# Designing a minibinder for a bacterial nucleotidyltransferase domain-containing protein

The target is a bacterial nucleotidyltransferase domain-containing protein, or possibly one domain of it.

Target sequence: MRKGYDYSINAKARETITMRYKRITEAVNRRFWNYVNDAAHSLYVGSYGRGAAINTSDIDILMLLPDAARKRFDAYAQNGQSAILQVVKDSIRETYATSNIRADGQVVKIIFTDGTKFEVVPSFKNRWPARDFTYPDANMGGRWLSTNLKAERCNGF

Starting binder sequence: QEPIELSYEEARSIAKRAKEEGKRRGVDLSWINLDSATHRLIGVLWYLSNGGKLPPELQKKLSRFLQ

Backbone model:
Amino acid sequence: MRKGYDYSINAKARETITMRYKRITEAVNRRFWNYVNDAAHSLYVGSYGRGAAINTSDIDILMLLPDAARKRFDAYAQNGQSAILQVVKDSIRETYATSNIRADGQVVKIIFTDGTKFEVVPSFKNRWPARDFTYPDANMGGRWLSTNLKAERCNGF
Amino acid sequence: QEPIELSYEEARSIAKRAKEEGKRRGVDLSWINLDSATHRLIGVLWYLSNGGKLPPELQKKLSRFLQ
């Protein structure tokens, strides 16, 4: 019974998580990429481990956004990084109007009514020859952070 | 198209490798908390930027994400 019981609970929870992930991905893609797609530009980290189901409420999504959005929000006089996080939050709220959604730091956090939590980190793939990513940080008046291990961190403020 | 998923253990392992590589290269990634979901995702970005080898299955998944 334990194996069948765990499988049944895990399968239903996984179905719900997948549906929510797809709807979040679609909402963000519609807003930023201007087409309907529930899987493109996103990567999610499930809460379950390989050998055992971990029935937790924390799900993480990495969303790639178009470089044109980075340029547009970089042109803001102040804290375009917070502004782009707010737009991501608003796009998700169009789909999940009653959920608790907050944007701060580098992340948009969603708490669904059943207590499940999702975190969305928007990012931009830098153009060749750089292989790093840029992501927003709304703290310290707003800055763009880079994931280049070989470069000194640029102080964008 | 199918969603691209990492398990919790896969993402944590990738972020841990990013922290180890940062230490080897003198980049301070000690602020990356492997128990923080946000930090694990940022750690994945760092690794994708500067990473060494991944097991073939992970490499395939992450290549598809970057397309």
């Amino acid at each position: 019974m334990r194996k069948g019981y765990d499988y049944s609970i895990n399968a239903k929870a996984r179905e719900t998580i997948t549906m929510r992930y797809k709807r979040i991905t679609e909402a963000v893609n519609r807003r930023f990429w201007n087409y309907v797609n529930d899987a493109a530009h996103s990567l999610y980290v499930g809460s379950y481990g390989r050998g055992a189901a971990i029935n937790t409420s924390d799900i993480d999504i990495l969303m790639l956004l178009p470089d044109a959005a980075r340029k547009r929000f970089d042109a803001y006089a102040q804290n375009g990084q917070s502004a782009i996080l707010q737009v991501v939050k608003d796009s998700i709220r169009e789909t999940y109007a009653t959920s608790n959604i907050r944007a701060d730091g580098q992340v948009v956090k969603i708490i669904f009514t059943d207590g499940t939590k999702f975190e969305v980190v928007p990012s931009f793939k830098n153009r060749w020859p750089a292989r790093d990513f840029t992501y927003p940080d709304a703290n310290m008046g707003g800055r763009w952070l880079s994931t280049n291990l070989k470069a000194e961190r640029c102080n964008g403020f | 198209q199918e969603p691209i998923e990492l398990s919790y253990e896969e993402a944590r392992s990738i972020a841990k490798r990013a922290k180890e590589e940062g230490k080897r290269r003198g980049v301070d990634l000690s602020w990356i908390n492997l128990d923080s979901a946000t930090h694990r995702l940022i750690g994945v970005l760092w690794y994708l930027s500067n990473g060494g080898k991944l097991p073939p299955e992970l490499q395939k998944k992450l290549s598809r994400f970057l397309q």

Every structure and binding effect here is a computer prediction, not a measurement.

## Helix 2 and the binder's strand

In the starting design, our first parent, Leu45 of helix 2 rests against target Leu62 and Phe133. Binder Ser49 touches target Asp132 and hydrogen-bonds to Thr147. Would you expect L45F/S49A to help engagement?

Result: No, it should hinder engagement. Phe45 additionally reaches target Leu43, while Ala49 finds no stable partner. Either substitution could be responsible.

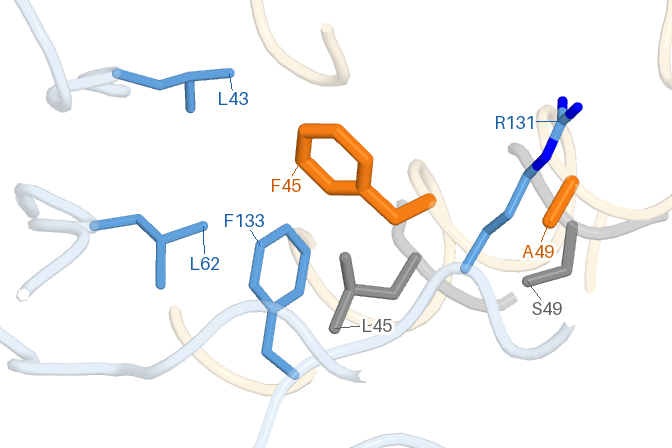
L45F/S49A near target Leu43, Leu62 and Phe133, with the parent overlaid on the variant's pose (old side chains gray, new orange, target blue). Only one of the repeated predictions is pictured each time, with dashes for its possible hydrogen bonds; the text counts only contacts that most of the models share.

Binder Ile4, on the strand, contacts target Leu43 and pairs backbones with Tyr44. Binder Leu45 still meets target Leu62 and Phe133. Is I4F/L45P a worse binder than the parent?

Result: Yes, it is predicted to bind far worse, and no reliable complex emerges. Proline probably disrupts helix 2, though I4F may contribute.

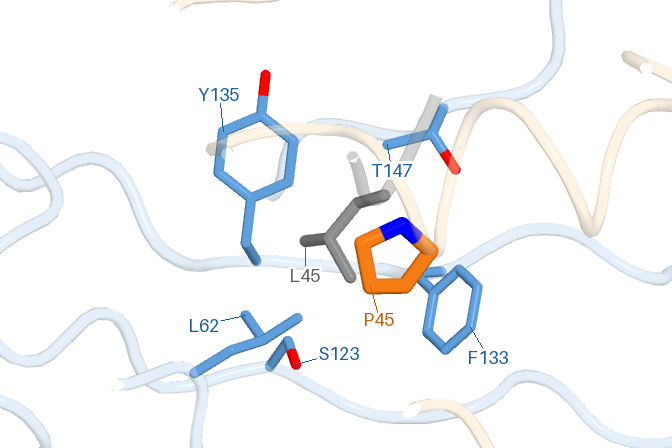
L45P overlaid on the parent's pose, near target Leu62, Phe133 and Tyr135.

Binder Glu5 forms a salt bridge with target Arg14 and leans on Tyr44, also hydrogen-bonding to it. Does E5W strengthen binding?

Result: No, predicted binding stays about the same. Trp5 lies against target Tyr44, Gly46 and Tyr48, so added packing may offset the lost polar bonds.

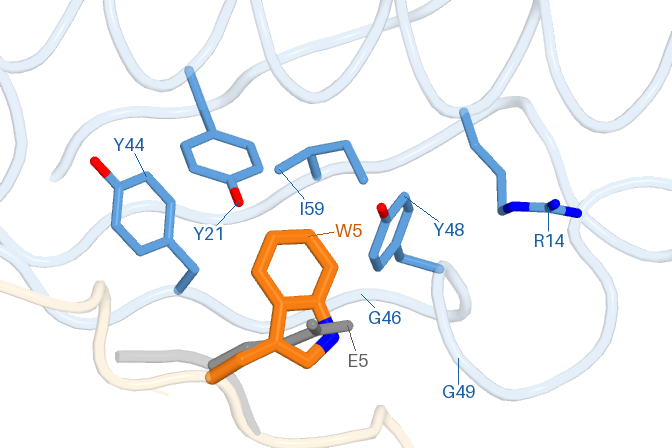
E5W near target Arg14, Tyr44, Gly46 and Tyr48.

Binder Leu6 touches target Leu43 and Val45 and makes backbone hydrogen bonds with Tyr44 and Gly46. Imagine a variant differing only by L6M. How would its affinity compare?

Result: Computed affinity is comparable. Met6 keeps the backbone bonds and the contact with target Leu43, suggesting that another sizeable hydrophobic residue can serve here.

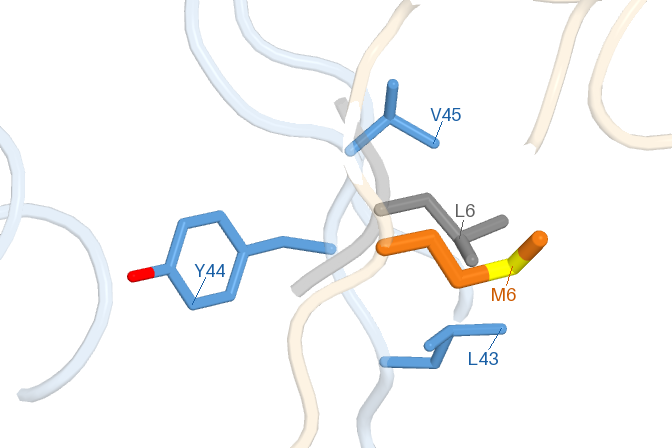
L6M beside target Leu43, Tyr44 and Val45.

Return to binder Glu5, partner of target Arg14 and Tyr44. Gain, loss or no change from E5Q?

Result: Essentially no predicted change. Gln5 loses the salt bridge but retains its interactions with target Tyr44. Together with E5W, this suggests the charge is dispensable.

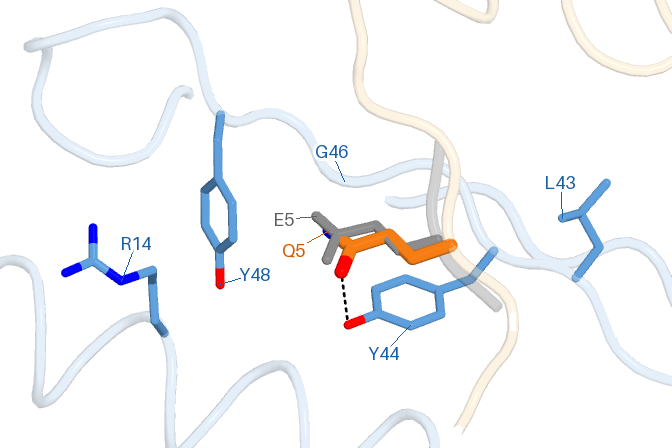
E5Q near target Arg14 and Tyr44.

Binder Ala37, early in helix 2, only grazes target Asp60 and Glu119. Would A37P be a gain or a loss?

Result: A predicted gain, and this variant becomes the parent. Pro37 sits against target Asp58 and Glu119. Proline often suits a helix's first turn, where its ring may add both rigidity and contact surface.

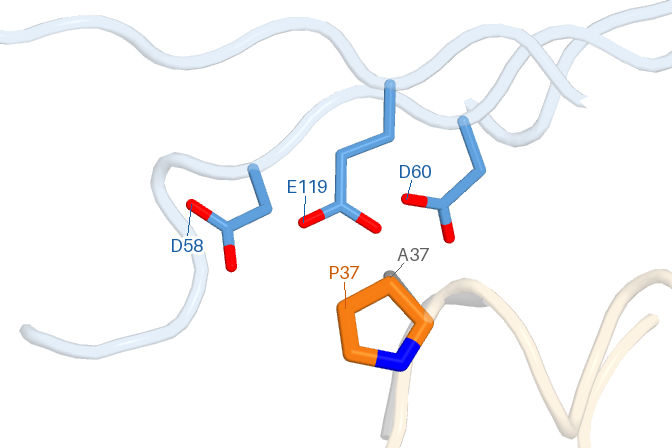
A37P near target Asp58, Asp60 and Glu119.

Binder Leu6 pairs with the backbone of target Tyr44 and Gly46, while binder Leu45 contacts target Leu62 and Phe133. Would you expect L6A/L45Y to help engagement?

Result: No, it should greatly hinder engagement, and the binder cannot be placed with confidence. Alanine may leave the strand poorly supported, tyrosine may crowd the helix interface, or both.

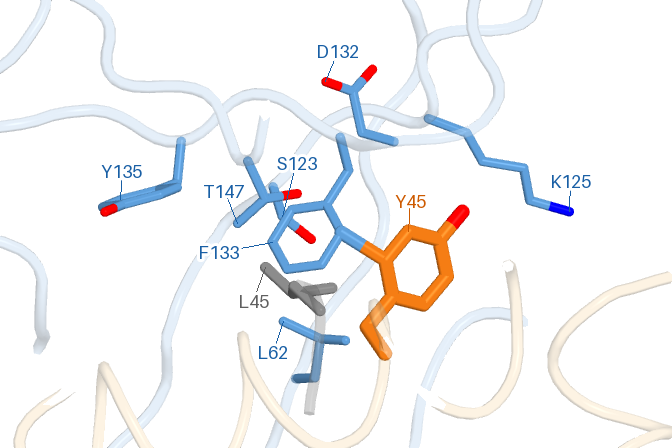
L45Y near target Leu62, Phe133 and Tyr135.

## The tail, the strand and helix 1

In the binder's tail, Leu66 touches target Phe133, and its backbone hydrogen-bonds to Lys125. Is the binder worse after L66Y?

Result: Yes, modelled binding is worse. Tyr66 keeps both interactions and also reaches target Arg131, so its contacts do not explain the loss.

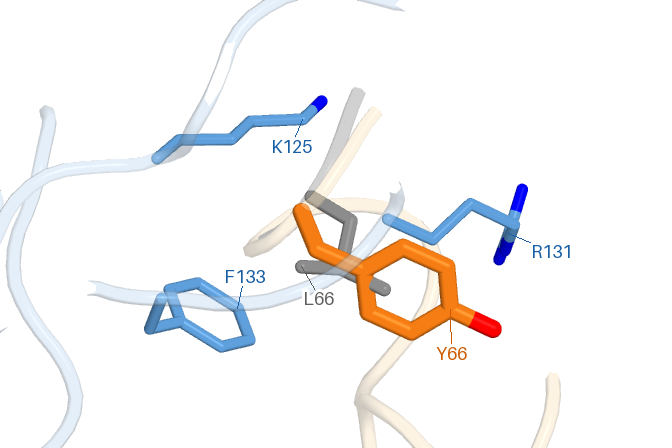
L66Y beside target Lys125, Arg131 and Phe133.

Binder Leu6 holds target Tyr44 and Gly46 through its backbone. Does L6Q strengthen binding?

Result: No, predicted binding gets much weaker. Gln6 touches target Val45 but loses the bond to Gly46, and binder Pro37 leaves target Asp58 and Glu119. Since methionine is tolerated, a hydrophobic side chain probably helps seat the strand.

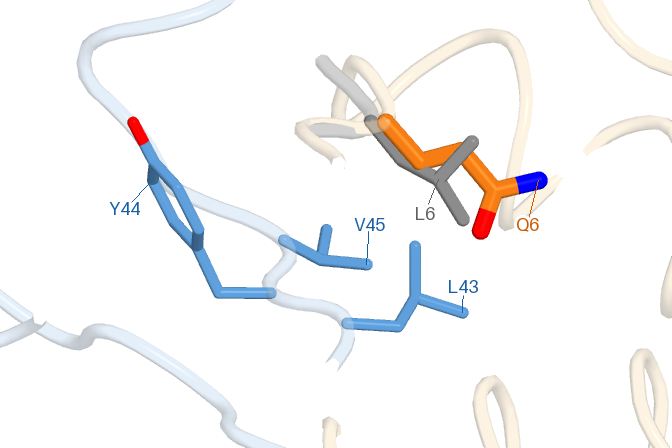
L6Q beside target Leu43, Tyr44 and Val45.

Binder Glu9, in helix 1, skims target Tyr48, Gly49 and Arg50. Binder Leu48, in helix 2, brushes target Phe133. Imagine the variant E9V/L48V. How would its affinity compare?

Result: Expected affinity is lower than the parent's. Neither valine holds a target contact, and binder Thr38 loses a hydrogen bond to target Glu119. Valine's modest helix propensity could matter at either site.

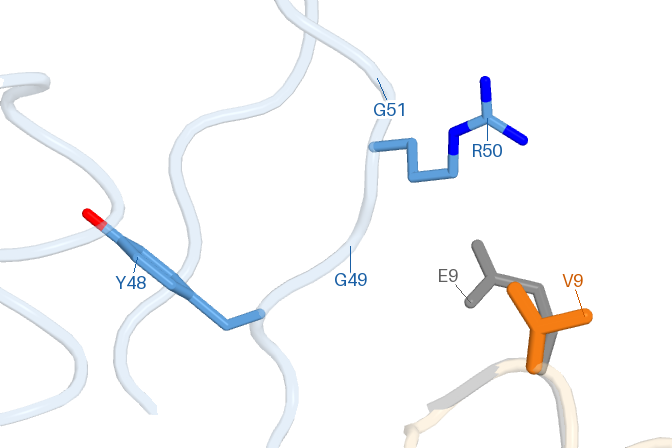
E9V near target Tyr48, Gly49 and Arg50.

## Helix 2 and the chain ends

Binder Ser49 touches target Asp132 and hydrogen-bonds to Thr147. Gain, loss or no change from S49A alone?

Result: No appreciable change is predicted. Ala49 rests against target Asp132 and Phe133, so the hydroxyl seems unnecessary. This points to phenylalanine as the likelier problem in L45F/S49A, although the parents differ.

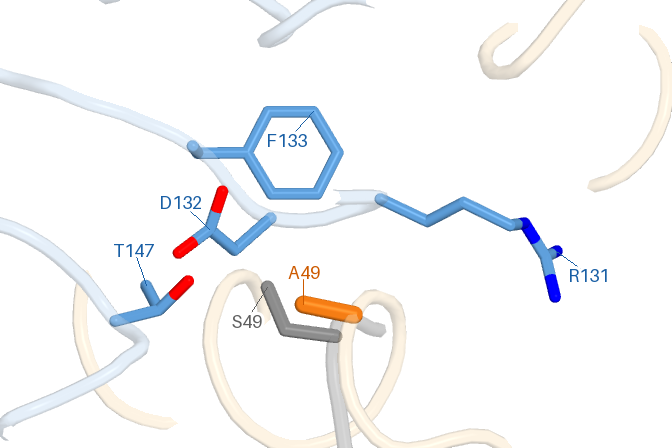
S49A near target Asp132, Phe133 and Thr147.

Binder Glu2, in the opening loop, lightly touches target Ala39. Binder Leu41, in helix 2, sits on target Asp60, Ile61, Leu62 and Val121. Would E2D/L41W be a gain or a loss?

Result: Neither, by prediction. Asp2 stays peripheral, while Trp41 also reaches target Leu43, Tyr44 and Val45. That extra packing may be cancelled nearby, where binder Pro37 leaves target Asp58 and binder Thr38 loses a hydrogen bond to target Glu119.

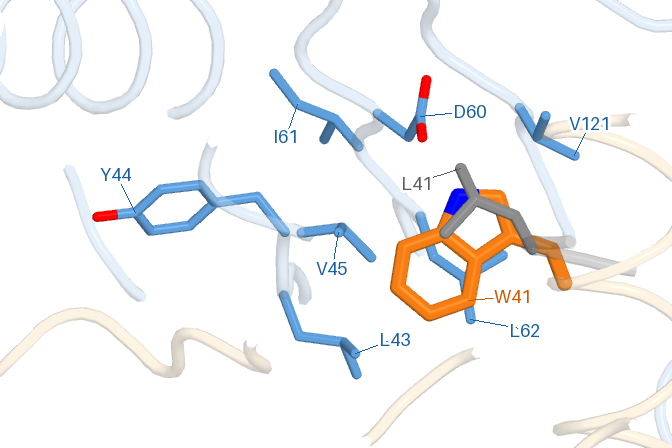
L41W among target Leu43, Val45, Asp60, Leu62 and Val121.

Binder Ile4 lies against target Leu43 and pairs backbones with Tyr44. Would you expect I4E to help engagement?

Result: No, it should hinder engagement. Glu4 keeps the backbone pairing but loses target Leu43, and binder Glu5 loses its hydrogen bond to target Tyr44. A carboxylate is probably a poor match for this hydrophobic spot.

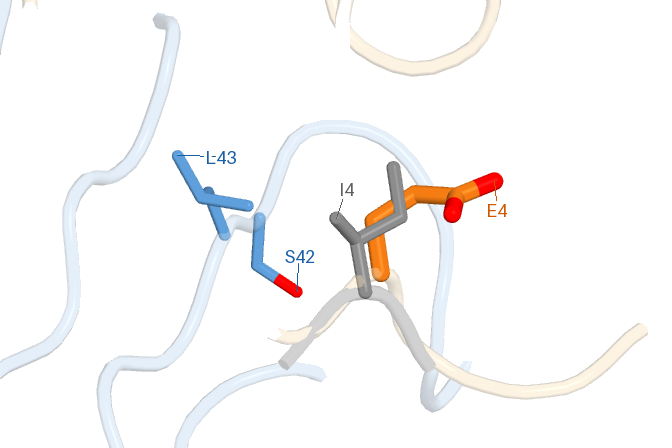
I4E beside target Ser42 and Leu43.

Binder Trp46, in helix 2, contacts target Thr147 and Leu149. Binder Leu66 meets target Phe133 and Lys125. Is the binder worse after W46Y/L66Q?

Result: No, it is predicted to bind about the same. Tyr46 keeps both partners, and Gln66 retains target Phe133 without the backbone bond to Lys125. A smaller aromatic ring seems sufficient at position 46, at least in this pairing.

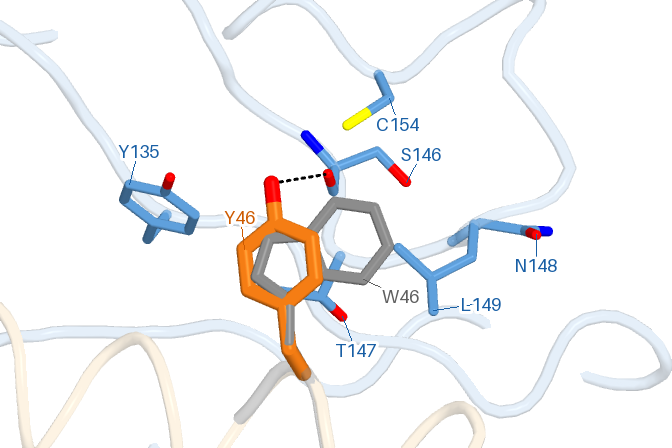
W46Y near target Tyr135, Thr147 and Leu149.

## The helices and the surface around target Phe133

Binder Arg25, in helix 1, has no lasting target contact, while binder Leu45 presses against target Leu62 and Phe133. Does R25E/L45A strengthen binding?

Result: Yes, predicted binding is much stronger, and this variant becomes the parent. Ala45 touches only target Phe133. Binder Leu29 and Trp31 now reach target Thr147, and binder Thr38 meets target Val121, though some other contacts disappear. A smaller residue 45 may let the binder settle differently, consistent with the losses in the phenylalanine and tyrosine variants. However, the charge reversal at position 25 could also contribute, and neither substitution is tested alone.

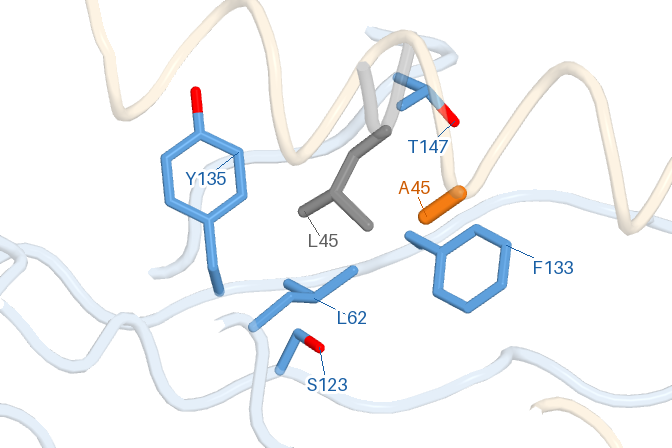
L45A near target Leu62, Ser123, Phe133 and Tyr135.

Binder Ala45 and Ser49 now both touch target Phe133. Imagine a variant differing only by A45N/S49T. How would its affinity compare?

Result: Computed affinity is roughly unchanged. Asn45 hydrogen-bonds to target Ser123, Tyr135 and the Phe124 backbone. Thr49 touches target Lys125 and bonds to the Asn126 backbone. Meanwhile, binder Arg40 loses its salt bridge with target Asp60. That loss, and the cost of stripping water from polar groups, may cancel the new bonds.

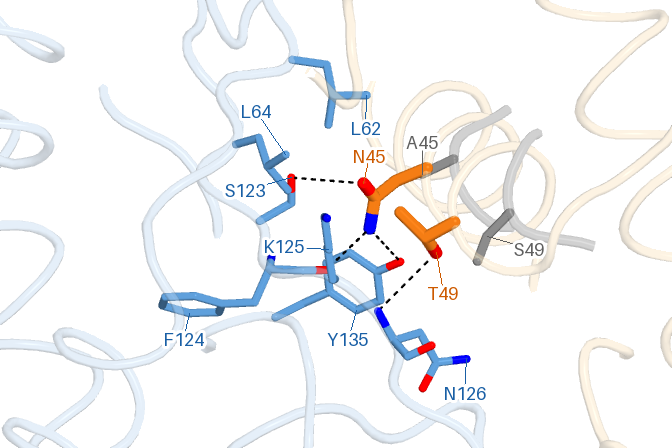
A45N/S49T near target Ser123, Phe124, Lys125, Asn126 and Tyr135.

Binder Glu9 makes only glancing contact with target Tyr48, Gly49 and Arg50, and binder Ser49 rests on target Phe133. Gain, loss or no change from E9R/S49A?

Result: A predicted gain, and both substitutions are kept. Arg9 merely grazes target Gly49, while Ala49 contacts target Arg131 and Phe133. Alanine may suit the resettled helix, but S49A alone is neutral in an earlier parent, so the contacts do not settle which substitution helps.

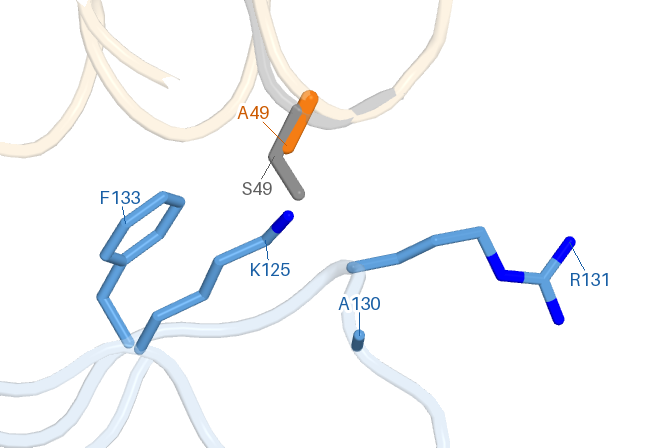
S49A near target Lys125, Arg131 and Phe133.

## The whole interface

The best design carries E9R/R25E/A37P/L45A/S49A. It has a confidently modelled interface and is predicted to bind far better than the starting binder.

Final binder sequence: QEPIELSYREARSIAKRAKEEGKREGVDLSWINLDSPTHRLIGVAWYLANGGKLPPELQKKLSRFLQ

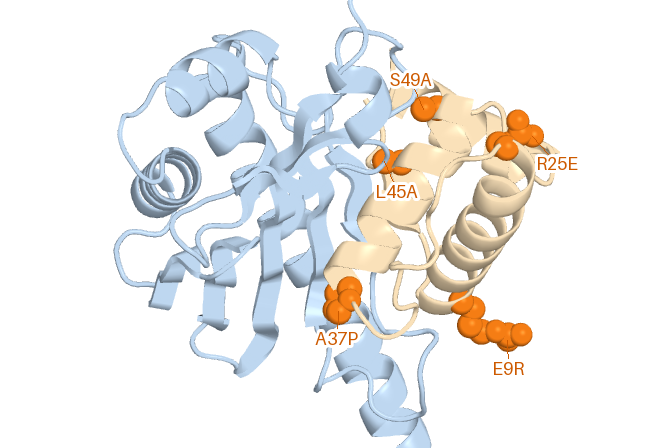
The final complex, with the target pale blue, the binder pale orange and the substituted side chains as orange spheres.

The predictions favor a binder strand that pairs with the backbone of target Tyr44 and Gly46. Keep its positions 4 and 6 hydrophobic: isoleucine at 4 to cover target Leu43, and leucine or methionine at 6. Position 5 is permissive, accepting glutamate, glutamine or tryptophan.

Along helix 2, they favor proline at 37, a hydrophobic residue at 41 over target Leu62 and Val121, and small side chains at 45 and 49 facing target Phe133. The gains with those alanines come alongside R25E and E9R, so the pairs are best kept together. Either tryptophan or tyrosine appears workable at 46, against target Thr147. The final model also retains the salt bridge from binder Arg40 to target Asp60 and the packing of binder Phe65 against target Leu43, Leu62 and Leu64, though neither binder position is varied.

The predictions argue against glutamate at binder position 4, glutamine at 6 and tyrosine at 66. With less certainty, because the substitutions come in pairs, they also disfavor aromatic residues or proline at 45, and valines at 9 and 48. On this surface, extra bulk or extra hydrogen bonds do not by themselves improve predicted binding.